Nanobody variants against an Lrp/AsnC family transcriptional regulator

The target, an Lrp/AsnC family regulator from Alphaproteobacteria or a domain of it: MALVFVQFRCTPGQTYDVANAIWDREVVSELYSTSGDYDLIAKVYIPEDQDVGHYLSSRLFDIPGIQRTLTTMTFKAF

The starting nanobody: QVQLQESGGGLVQAGGSLRLSCAASGFTGLIVVMGWYRQAPGKEREFVAAIWSYGTIKYADSVKGRFTISRDNAKNTVYLQMNSLKPEDTAVYYCAAAEHKFDLFTRYWGQGTQVTVSS

A model of the two together, with the target as the first chain:
Amino acid sequence: MALVFVQFRCTPGQTYDVANAIWDREVVSELYSTSGDYDLIAKVYIPEDQDVGHYLSSRLFDIPGIQRTLTTMTFKAF
Amino acid sequence: QVQLQESGGGLVQAGGSLRLSCAASGFTGLIVVMGWYRQAPGKEREFVAAIWSYGTIKYADSVKGRFTISRDNAKNTVYLQMNSLKPEDTAVYYCAAAEHKFDLFTRYWGQGTQVTVSS
């Protein structure tokens, strides 16, 4: 499994609805609301034989309140 | 500038068919997924169907077996063939596309096209 962090910018007023929808997909291991330019951050484990962009988009694209995502790849855990 | 232009909406009787089209222009990155959402009066916008650049297709349960999504990659155009239409399918249908540039996914919306199914 590879680990990535995904930040979500949500339609104003829909952040909690979006968070519930993301959680119900059982795609993320942890999900938090955040300050700054994005509204949510998630910790996501992805099978190493999967394209990260396709894995995430195929599981989350059907959530209309997600306006933008930013994916941060990781290389080594300490 | 990024544009999504829908066409093909209209009035049709129950049991009838319509074909929606959406042409994408102005994208500089990869259009990873194109698809359709709909919004009926007083309801939230809901997912209908999507097709990924790698060929994966997804449908909402309410339209499986009746709607077919397809994509012409050369034209950056997505189509939604809607058969066996029901009054419950009445909504504004929005084209959506997600562009992937570097580490960003950005979703863009079209202006919508009205589909009205009379009983």

The site spans the target's helical residues H54, S57, S58 and L60, a loop from F61 to I66, and a strand from Q67 to T71. Numbering runs sequentially along each chain rather than by an antibody scheme. All structures and binding outcomes here are computer predictions, not measurements. Each design is built on and compared with the best so far, called the incumbent.

The nanobody's F105, in CDR3, rests against target S57 and shares a backbone hydrogen bond with T69. What does F105->D do? It is predicted to weaken binding, and no reliable complex emerges. Trading a ring for a charge may cost packing in this setting, but the cause is uncertain.

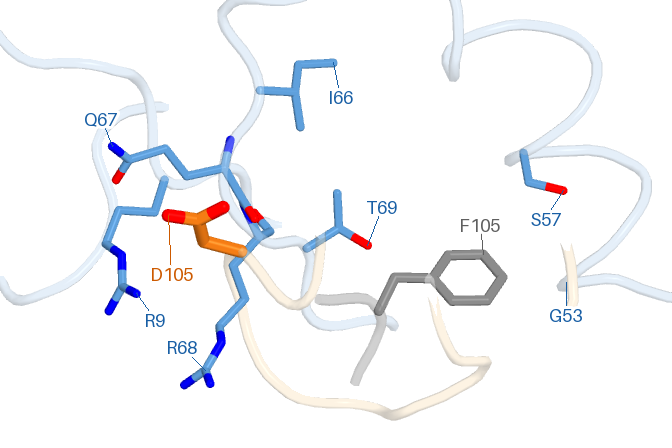
F105->D overlaid on the earlier pose, with the old side chain gray, the new one orange, and target residues including S57 and T69 blue. Here and below, any dashes link polar atoms that lie close in one sampled model; the discussion ignores those that don't recur across predictions.

How does L104->M fare, at a CDR3 position touching target L70? Predicted binding is about the same, so the incumbent stays. Methionine only grazes target Y38, R68, T69 and L70, and this similarly hydrophobic side chain seems to add little.

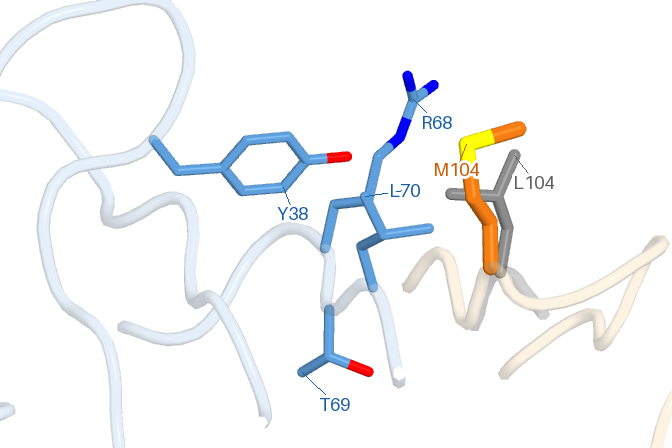
L104->M beside target Y38, R68, T69 and L70.

In CDR2, W52 lies against target H54, S57 and S58 and hydrogen-bonds to S57. In CDR3, D103 touches target L70 and pairs with the backbone of T71. What follows from W52->F + D103->G? The design is predicted to bind worse, and its placement is uncertain. The smaller ring or a more flexible CDR3 could be responsible.

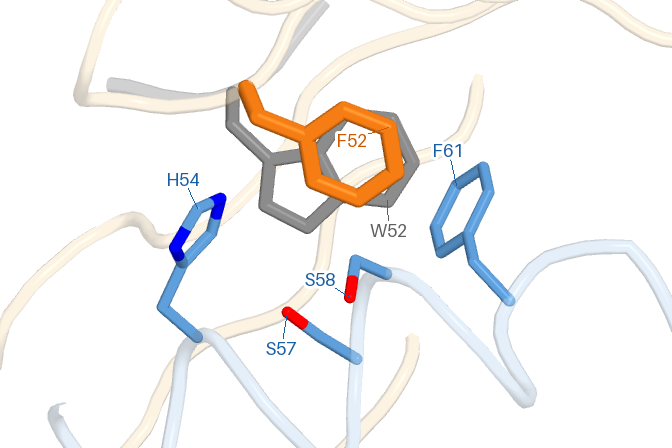
W52->F beside target H54, S57, S58 and F61.

What about V33->S, where CDR1 meets target F61? Weaker binding is predicted, with no dependable pose. A small polar serine probably makes a poorer neighbor for the aromatic ring than valine does.

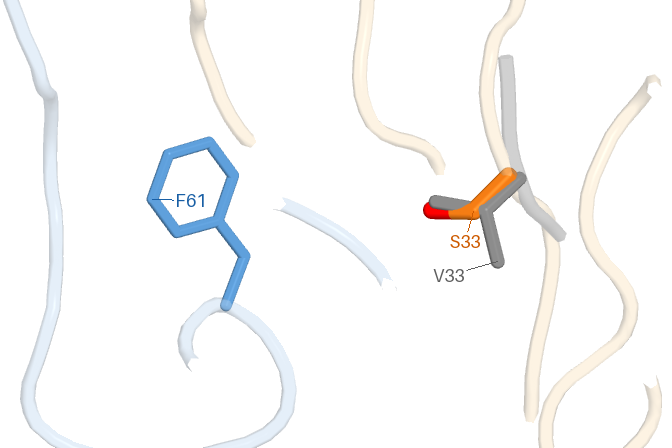
V33->S beside target F61.

CDR3's R107 hydrogen-bonds to the target backbone at F61, I63 and P64, leans on F61 and P64, and pairs its own backbone with Q67. How does R107->S compare? It is predicted to bind worse, and its contacts are unresolved. Serine is probably too short to reach the loop's carbonyls.

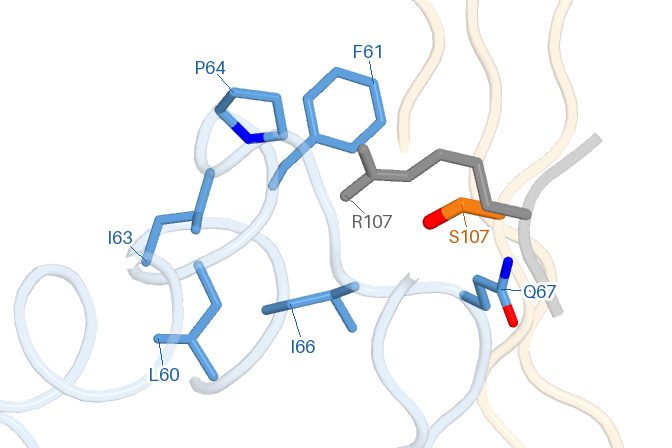
R107->S with target F61, I63, P64 and Q67.

A50, in CDR2, also touches target F61. What is the effect of A50->P? The replacement is predicted to weaken binding and yields no trustworthy complex. Proline lacks a backbone NH and may distort the strand carrying this position.

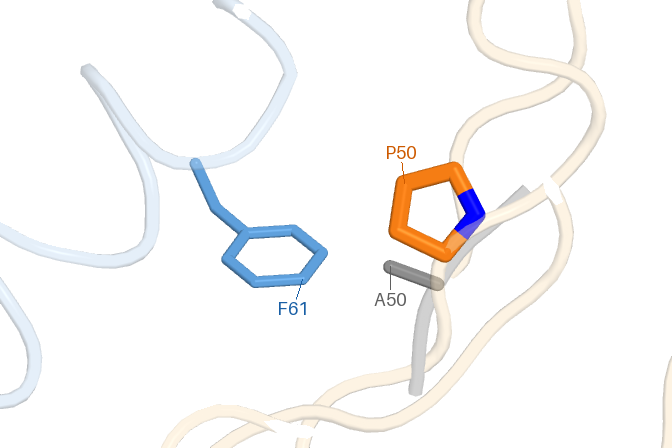
A50->P beside target F61.

What does V33->G do to the CDR1 contact with target F61? This design is predicted to bind worse, with no settled pose. The results for glycine and serine together suggest that valine's branched hydrocarbon helps cover the ring.

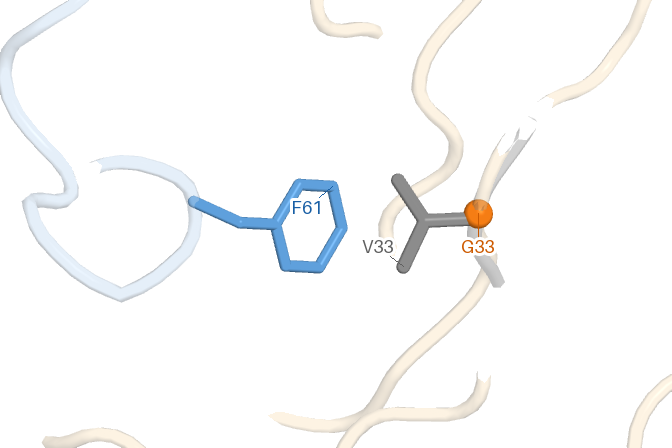
V33->G beside target F61.

Suppose the ring against target S57 takes the replacement F105->R. What happens? Predicted binding weakens, and the new contacts cannot be assigned. A long, positively charged side chain may fit poorly between the target's helix and strand.

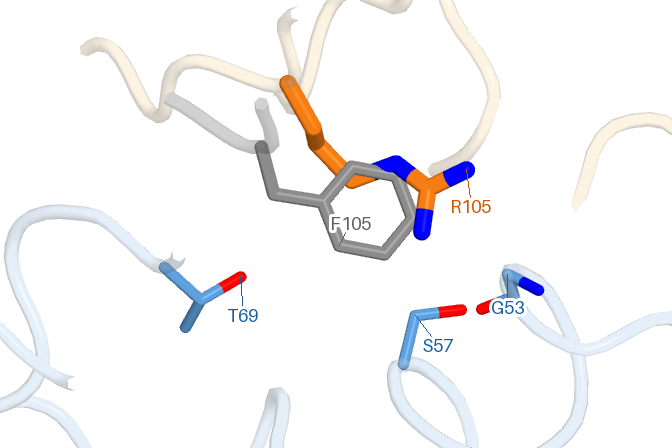
F105->R overlaid on the earlier pose, near target G53, S57 and T69.

How does W52->Q fare where tryptophan covers target H54, S57 and S58? It is predicted to bind worse and cannot be placed reliably. Glutamine can still form hydrogen bonds, so the missing broad ring is a likely cause.

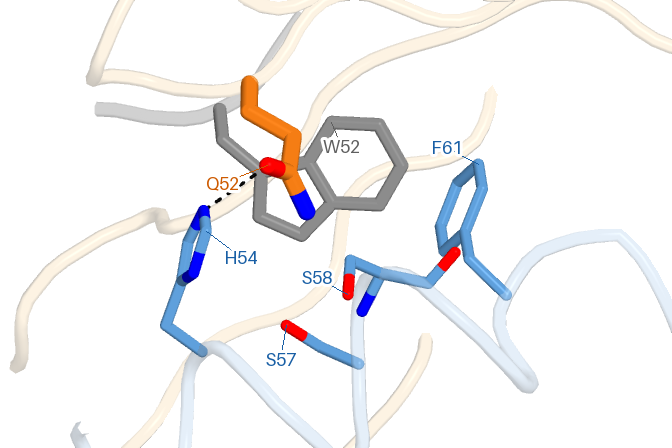
W52->Q with target H54, S57, S58 and F61.

In CDR3, F105 touches target S57 while T106 hydrogen-bonds to target R68. What comes of F105->Y + T106->A? The pair is predicted to weaken binding, leaving the pose in doubt. One position gains a hydroxyl and the other loses one, and either change might be responsible.

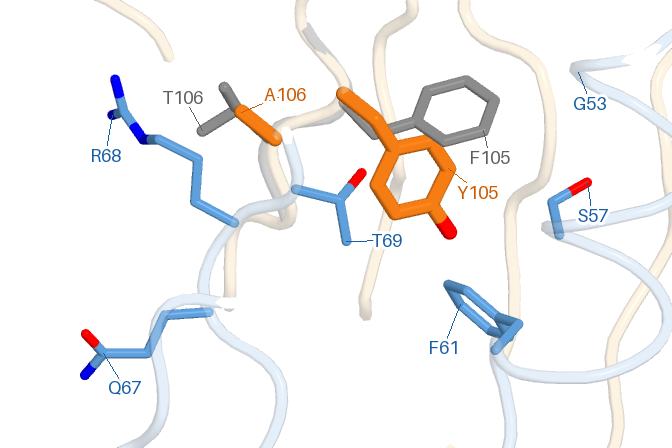
F105->Y + T106->A near target S57, R68 and T69.

CDR2's K58 forms a salt bridge with target D62, and CDR3's R107 bonds to that loop's backbone. What does K58->L + R107->E do? Binding is predicted to be worse, with no convincing complex. Leucine cannot form the salt bridge, and glutamate's carboxylate cannot donate hydrogen bonds to carbonyls, but their effects cannot be separated here.

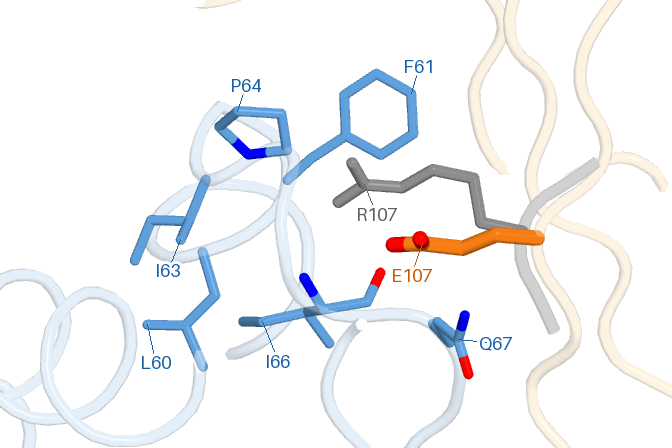
R107->E overlaid on the earlier pose, near target F61, I63, P64 and Q67.

And R107->W, at the same contact with the target loop around F61? It too is predicted to weaken binding, and its geometry is uncertain. Bulk apparently cannot stand in for arginine's flexible reach and multiple hydrogen-bond donors.

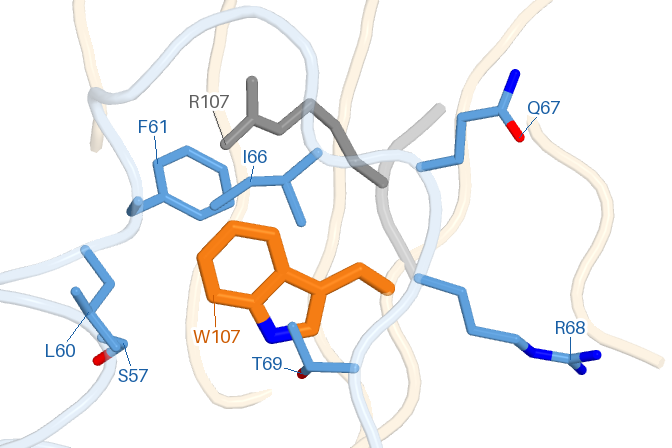
R107->W near target L60, F61, I66 and Q67.

With the nanobody's W52 on the target helix and D103 beside target L70 and T71, how does W52->H + D103->T compare? It is predicted to bind worse and gives no reliable contacts. This fits a preference for a large ring at 52, although threonine may contribute. The starting nanobody is still the incumbent.

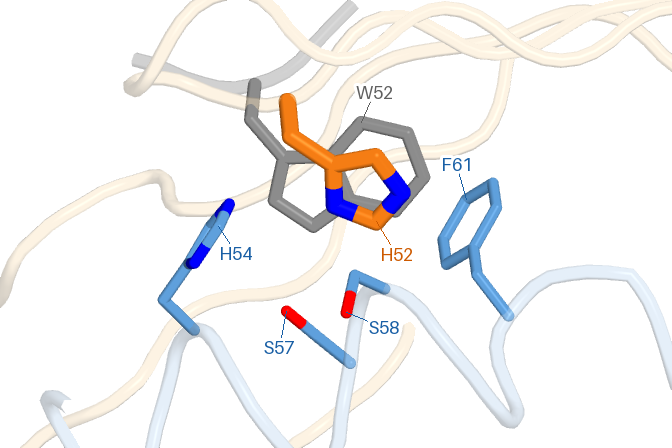
W52->H beside target H54, S57, S58 and F61.

CDR2's Y54 touches target H54, and CDR3's F105 meets target S57 and T69. What results from Y54->F + F105->D? The pair is predicted to strengthen binding, and both replacements enter the incumbent. F54 still touches target H54, while D105 keeps the backbone bond to T69 but gives up the S57 contact. The nanobody's R107 also loses its hydrogen bond to target P64. Since F105->D alone is predicted to weaken binding, Y54->F makes the difference when D105 is present, though it is untested by itself. The contacts do not explain the gain.

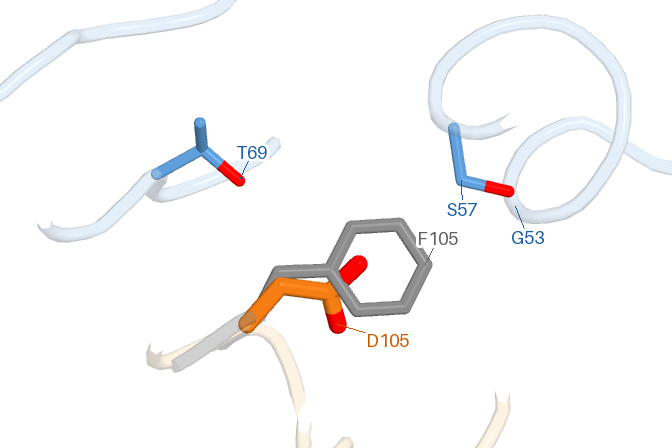
F105->D near target G53, S57 and T69.

A96, at the base of CDR3, only brushes target F61. What does A96->V do? This design is predicted to bind far better and becomes the incumbent. Valine presses against F61, probably filling space that alanine leaves open. The nanobody's Y37 gains a hydrogen bond to the backbone of target I63, and R107 gains one to that of L60, along with contact to I66. Meanwhile its Y37 and A98 lose packing against target F61, and W109 against P64, suggesting that the interface resettles.

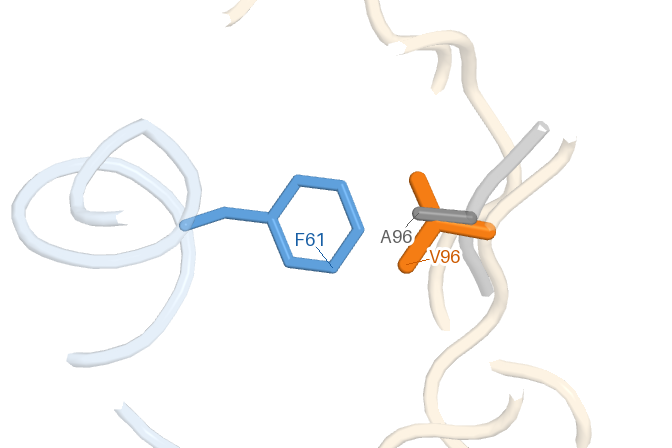
A96->V beside target F61.

CDR3's A98 now makes only glancing contact with target F61. How does A98->L fare? It is predicted to strengthen binding and is kept. Leucine reaches the ring, plausibly extending the hydrophobic cover around it.

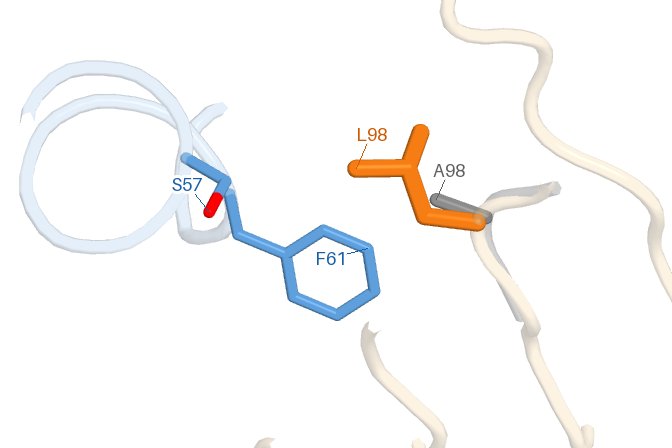
A98->L near target S57 and F61.

The best design overall carries Y54->F + A96->V + A98->L + F105->D and is predicted to bind far better than the start: QVQLQESGGGLVQAGGSLRLSCAASGFTGLIVVMGWYRQAPGKEREFVAAIWSFGTIKYADSVKGRFTISRDNAKNTVYLQMNSLKPEDTAVYYCVALEHKFDLDTRYWGQGTQVTVSS

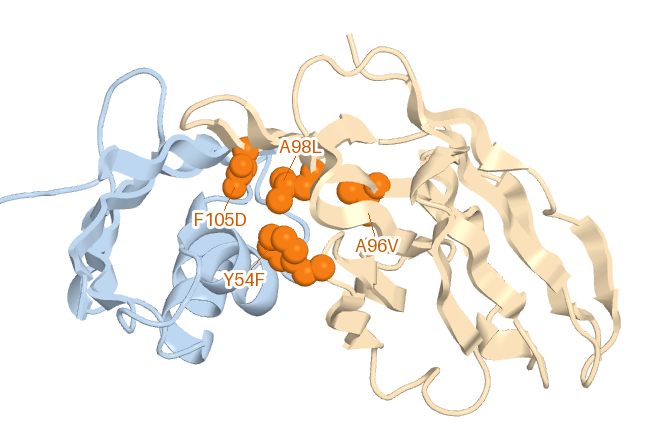
The whole final complex, with the target pale blue, the nanobody pale orange, and side chains that differ from the start as orange spheres.

The predictions favor a hydrophobic pocket around target F61, built from the nanobody's V33, A50, W52, V96 and L98. Larger aliphatic side chains do better than alanine at 96 and 98. Along the target helix, the favored design has a broad tryptophan at 52, with F54 and T56 against target H54. It holds the loop's backbone through R107 and framework Y37, while framework F47 touches target D62, and the starting K58 salt bridge is absent.

Along the target strand, the nanobody's positions 103 and 105 pair through their backbones, 104 accepts leucine or methionine, and T106 bonds to target R68. Aspartate at 105 is favored only in the company of F54. The predictions argue against serine or glycine at 33, proline at 50, smaller side chains at 52, arginine at 105, and giving up the arginine at 107.